Mutations in an antibody Fv against a Paracoccaceae SPOR domain

An aspartate, set in a loop between a phenylalanine and a tyrosine, is the only acidic residue in this site on a SPOR domain-containing protein from Paracoccaceae. All structures and outcomes here are computed, so they are plausible but untested by experiment.

Target sequence: MQIGIFSVEANANRAVDTLKKAGVTASARKETTQGKTWWSVTATGPAPRDALLAKVKGLGFTDAYLIR

Starting antibody Fv: VH: EVQLVESGGGLVQPGGSLRLSCAASGFTISSYDMHWVRQATGKGLEWVSGIDTYGYRQYPDSVKGRFTISRENAKNSLYLQMNSLRAGDTAVYYCARATPPSIDGAREMAVWGQGTTVTVSS VL: DIQMTQSPSTLSASVGDRVTITCRASQSVLENLAWYQQKPGKAPKLLIYKITNLHSGVPSRFSGSGSGTEFTLTISSLQPDDFATYYCKQKFKLTTFGQGTKVEIK

In silico complex, binder last:
């Protein structure tokens, strides 16, 4: 599940911390594409993906979407 | 050509109900996050509902429990069912479509209709 | 709900002026900040998303900056087409607009 894309590492880390406090496994990954650096935050969990997505959107990550 | 056309506004008494419609053309409505935004005369913009591509619906406290957003894919249309209307719900109501996801990850309201007017008055 | 407070509420300026509008959030909205322009009788138009990114077709005289709870929209050289009302908007948790800043001709 893609949570969000951030231009600043501190914001990505804050997003991960918010998810962790809510019991959602999350990580941030630094990406470089065509010279542009950004931070991808992804999450996983044991809950059904629809329930996990609703939880993540309720935490404030309204642009979150399911990957594969 | 992408277009949104709102309808269903009118005069209604307090406690009444209205259903607003938003007809979409030039795109498939189920493929985008969709929103309703209202504006009272001489006032600022107020977001009143959103529905994402998964059917997740959101409302601010000011309308939660009274308003329901929905879409009908067969008619390529978005709806706002408004119940228990109050004088404070008097406004122009806009339908808006979000941008598609990008590498920047933002989905902001880039396509708007012309608005439909709701007047709640006794 | 996250409250968004704009300043000033009204701003008088001349063509060619540098215009700065400030938006303050009641709590951090991370990078989920956008700016919209609205002219009387018209629907709003998206200007800037994710604090600094210009929407397609927006003139480069518009720029955004800020972080966390404090955000700024700048018009480097005001043009006649820029007399309008400007709204900031957050989309962290729910969605909330600022109260608006009207930019008027001096």

Residues are numbered sequentially along each chain, not by an antibody scheme.

The first design makes the light-chain mutation K91Y in CDR-L3, where the lysine forms a salt bridge with target D63 and its backbone hydrogen-bonds to target T62. It comes out behind the starting design in the prediction. The complex cannot be modelled reliably, perhaps because tyrosine offers the aspartate no positive charge.

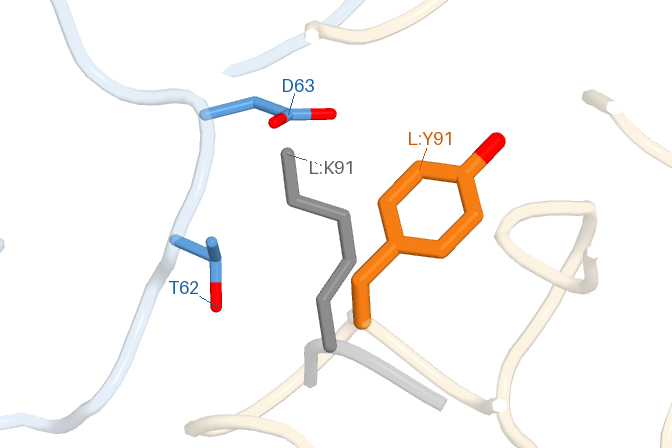
Light-chain K91Y beside target T62 and D63, with the old side chain gray, the new one orange and target residues blue. Dashes in these pictures mark polar contacts in a single prediction; the discussion ignores those that don't recur across predictions.

Heavy-chain Y54F, in CDR-H2, alters a tyrosine that lies against target L53, Y65 and L66 and hydrogen-bonds to the L66 backbone. Computed binding is about level, and the starting design remains the running best. Phenylalanine keeps the packing without the hydrogen bond, suggesting that the hydroxyl adds little.

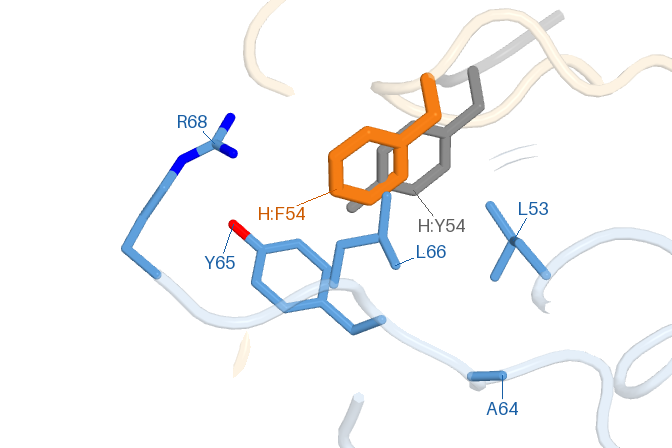
Heavy-chain Y54F with target L53, Y65 and L66.

Light-chain L30Q replaces a CDR-L1 leucine resting on target F6 and R14. This design is expected to be a weaker binder. Its placement is uncertain, but a polar amide probably suits the aromatic ring and the arginine's hydrocarbon stem less well than leucine does.

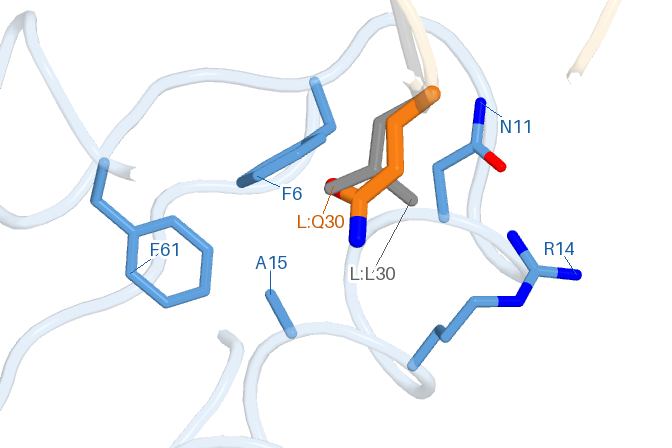
Light-chain L30Q with target F6, N11 and R14.

The next design pairs heavy-chain Y56V in CDR-H2 with heavy-chain A106H in CDR-H3. The tyrosine covers A54 and K57 on a target helix, while the alanine only grazes target D63. Computed binding goes down. No dependable structure emerges, and either lost coverage of the helix or crowding by histidine could be responsible.

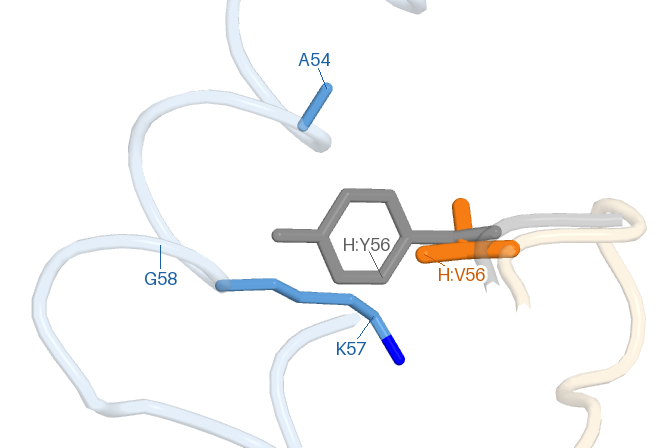
Heavy-chain Y56V with target A54, K57 and G58.

Heavy-chain Q58R changes a CDR-H2 glutamine in faint contact with target K57 and T62. The design comes out ahead in the prediction and becomes the running best. The arginine itself only brushes target T62. Elsewhere, heavy-chain Y56 gains packing against target L53 and a hydrogen bond to the target D50 backbone, while heavy-chain D52 loses its packing against target K57 and heavy-chain R107 its salt bridge to target D63. These mixed shifts do not clearly explain the gain.

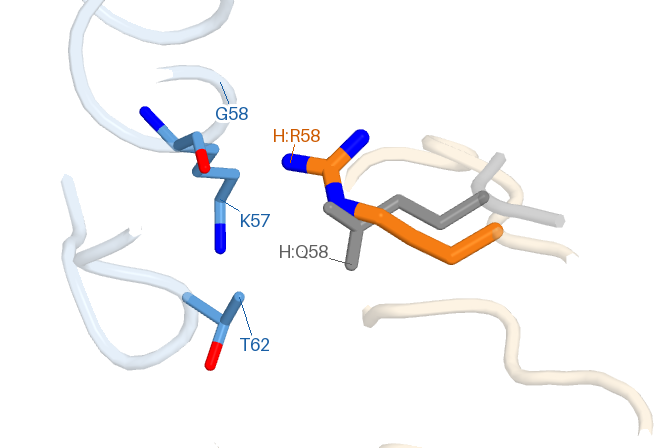
Heavy-chain Q58R with target K57, G58 and T62.

On that background, heavy-chain D52G removes a CDR-H2 aspartate that forms a salt bridge with target K57. Computed binding drops sharply. The antibody has no well-defined placement, likely reflecting the missing charge pair, although glycine may also loosen the loop.

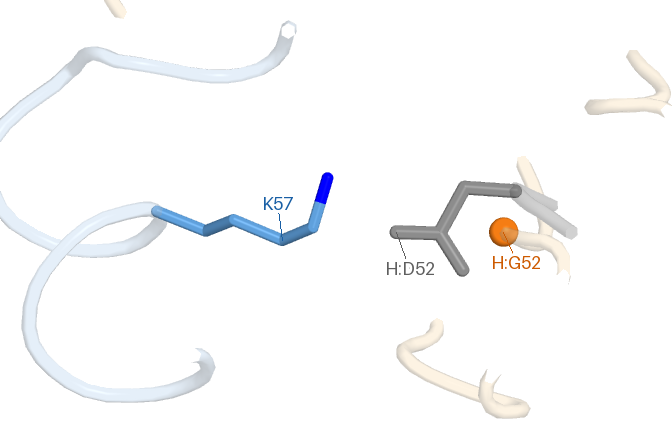
Heavy-chain D52G with target K57.

Heavy-chain D104N neutralizes a CDR-H3 aspartate that scarcely reaches target I5. The prediction puts it about even with the running best, and it is not kept. Asparagine merely skims target I5 and W38, so the charge seems unimportant here.

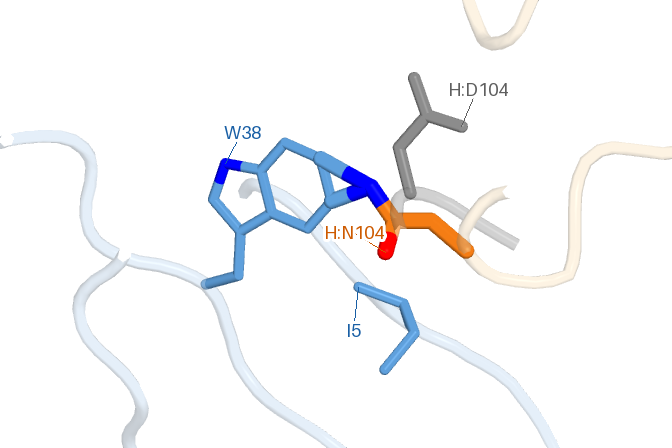
Heavy-chain D104N with target I5 and W38.

Heavy-chain D104S shortens the same side chain at the edge of target I5. Computed binding hardly moves, and the aspartate stays. Serine makes no lasting contact with the target, consistent with a peripheral position that tolerates small polar residues.

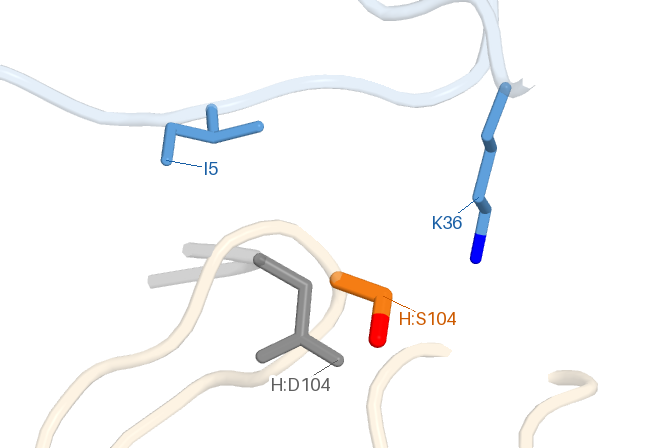
Heavy-chain D104S with target I5 and K36.

Another design combines heavy-chain I103Y in CDR-H3 with light-chain N32Y in CDR-L1. In the running best, the isoleucine leans on target T33 and W38, and the asparagine has no stable target partner. The result is expected to be a stronger binder, and both mutations are carried forward. Heavy-chain Y103 stays against target W38, while light-chain Y32 reaches target F61. Added aromatic packing is a plausible cause, though neither mutation can be credited alone.

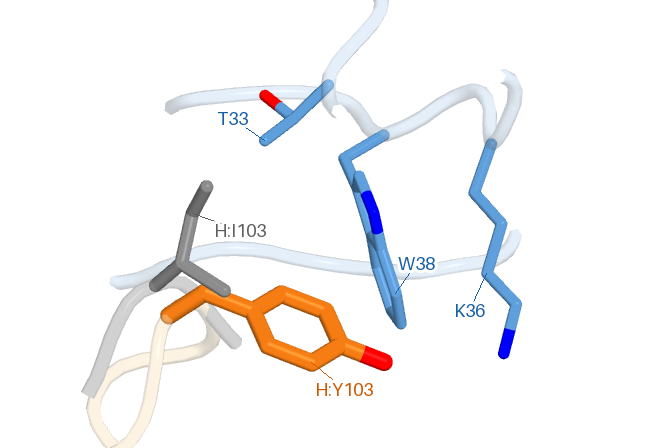
Heavy-chain I103Y with target T33, K36 and W38.

Heavy-chain Y54D puts an acid in place of the tyrosine that contacts target L53, Y65 and L66 and hydrogen-bonds to the L66 backbone. Computed binding goes up, making this the running best. The aspartate gives up those contacts and joins heavy-chain D52 in a salt bridge to target K57, so charge pairing appears to be worth more here than the ring. Other shifts may contribute: heavy-chain D104 settles against target I5, and heavy-chain R107 hydrogen-bonds to the target T62 backbone, although heavy-chain Y56 lets go of target D50 and L53.

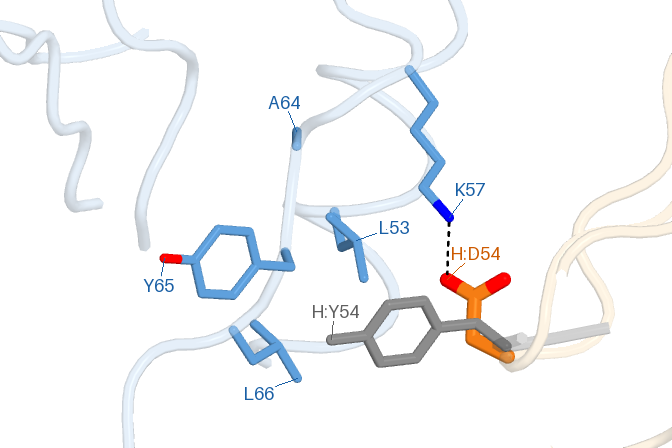
Heavy-chain Y54D with target L53, K57, Y65 and L66.

Heavy-chain R58E and light-chain Y32F come together next. The arginine now rests on target T62, close to the like charge of target K57, and the tyrosine sits among target F6, F61 and D63. This design comes out far behind in the prediction. Glutamate makes only glancing contact with target K57 and T62, phenylalanine retains just target F6, and heavy-chain D54 loses its salt bridge. Another acid may upset the arrangement around the target lysine, or the hydroxyl may help seat the light-chain ring; the pairing cannot separate these effects.

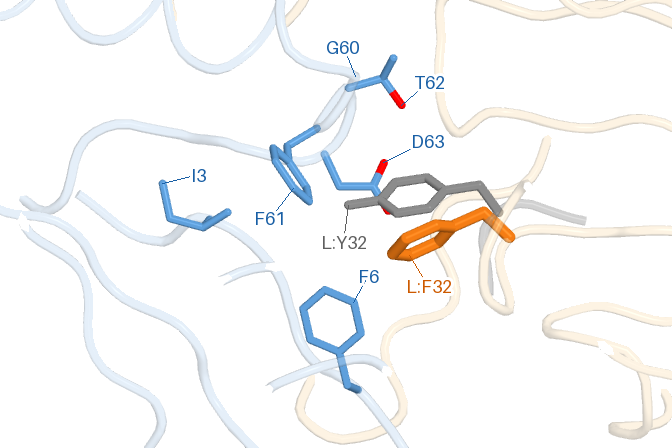
Light-chain Y32F with target F6, F61 and D63.

Light-chain E31Y in CDR-L1 is paired with light-chain K93S in CDR-L3. The glutamate fits against target F6, S7 and N11, hydrogen-bonding to the S7 and V8 backbone and the S7 and N11 side chains. The lysine lies along target L59 and G60, with a backbone-to-backbone hydrogen bond to G60. Computed binding falls steeply. No trustworthy pose results. Tyrosine probably cannot reproduce the carboxylate's hydrogen bonds, though the shorter serine may also cost packing.

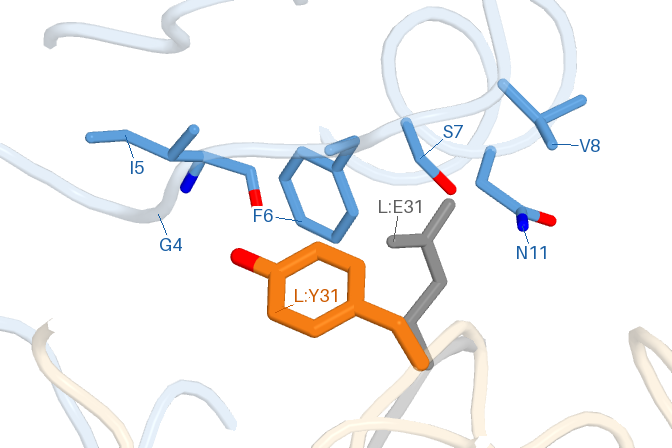
Light-chain E31Y, laid onto the earlier design's pose, with target F6, S7, V8 and N11.

Heavy-chain D52S and Y56I change the aspartate paired with target K57 and the tyrosine that covers target A54 and K57 and now hydrogen-bonds to the target G58 backbone. The design is expected to be a much weaker binder. Serine hardly reaches the lysine, while isoleucine keeps the packing but lacks the hydrogen bond. Loss of the salt bridge would fit the heavy-chain D52G result, but either mutation may contribute.

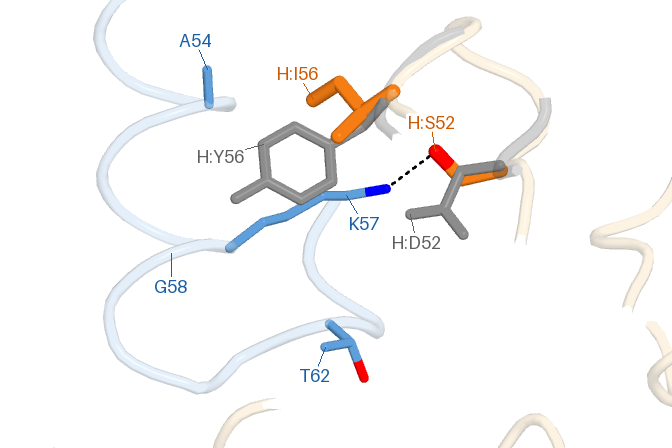
Heavy-chain Y56I and D52S with target A54, K57 and G58.

Heavy-chain D54W and light-chain E31R replace, respectively, an acid paired with target K57 and the acid hydrogen-bonded to target S7, V8 and N11. The prediction places this design far behind the running best. Its contacts cannot be assigned with confidence. Tryptophan cannot form a salt bridge, and arginine donates hydrogen bonds where glutamate accepts them, so both are plausible causes.

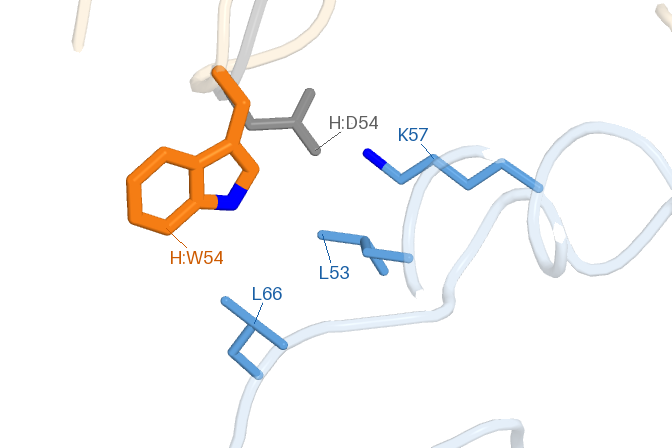
Heavy-chain D54W, laid onto the earlier design's pose, with target L53, K57 and L66.

Light-chain K91H exchanges the lysine that pairs with target D63 and meets target T62 through packing and a backbone hydrogen bond. Computed binding goes down by a wide margin. Histidine keeps the backbone bond and hydrogen-bonds to target D63, but the salt bridge and the packing against target T62 disappear. Because histidine is mostly neutral, this result and light-chain K91Y both suggest a need for a long, positively charged side chain.

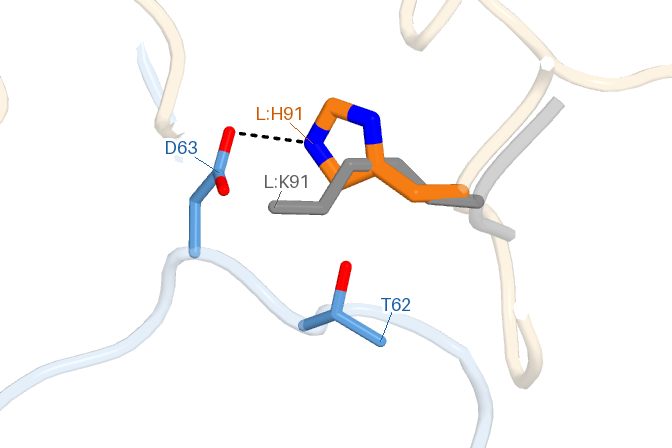
Light-chain K91H with target T62 and D63.

The best design overall carries heavy-chain Y54D, Q58R and I103Y with light-chain N32Y. It comes out far ahead of the starting design in the prediction, and its interface is modelled with confidence.

Final antibody Fv: VH: EVQLVESGGGLVQPGGSLRLSCAASGFTISSYDMHWVRQATGKGLEWVSGIDTDGYRRYPDSVKGRFTISRENAKNSLYLQMNSLRAGDTAVYYCARATPPSYDGAREMAVWGQGTTVTVSS VL: DIQMTQSPSTLSASVGDRVTITCRASQSVLEYLAWYQQKPGKAPKLLIYKITNLHSGVPSRFSGSGSGTEFTLTISSLQPDDFATYYCKQKFKLTTFGQGTKVEIK

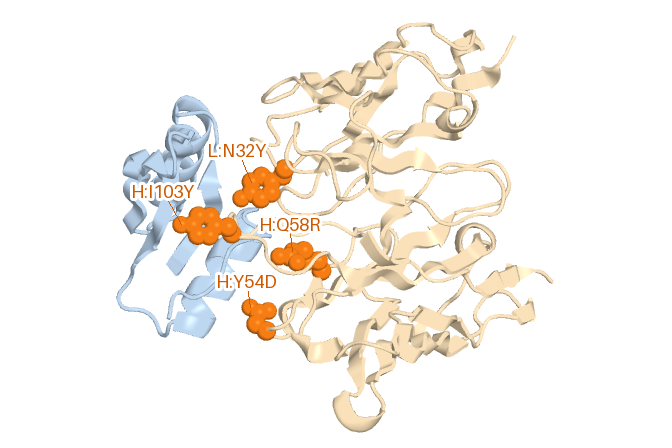
The whole final complex, with the target pale blue, the antibody pale orange and side chains that differ from the start as orange spheres.

Against this target, the predictions favor well-placed charges around a nonpolar patch. Target K57 is best met by aspartates at heavy-chain 52 and 54, with tyrosine at heavy-chain 56 alongside, and target D63 by lysine at light-chain 91. Glutamate at light-chain 31 appears to suit target S7, V8 and N11, although it is only changed alongside other mutations. Leucine at light-chain 30, tyrosine at light-chain 32 and phenylalanine at light-chain 92 cover the patch formed by target F6 and F61. Arginine is favored at heavy-chain 58 for unclear reasons, tyrosine at heavy-chain 103 is supported only as part of a pair, and heavy-chain 104 tolerates small polar substitutes. The predictions argue against removing the salt bridges to target K57, neutralizing light-chain 91, making light-chain 30 polar, or assuming that any extra acid near the target lysine will help.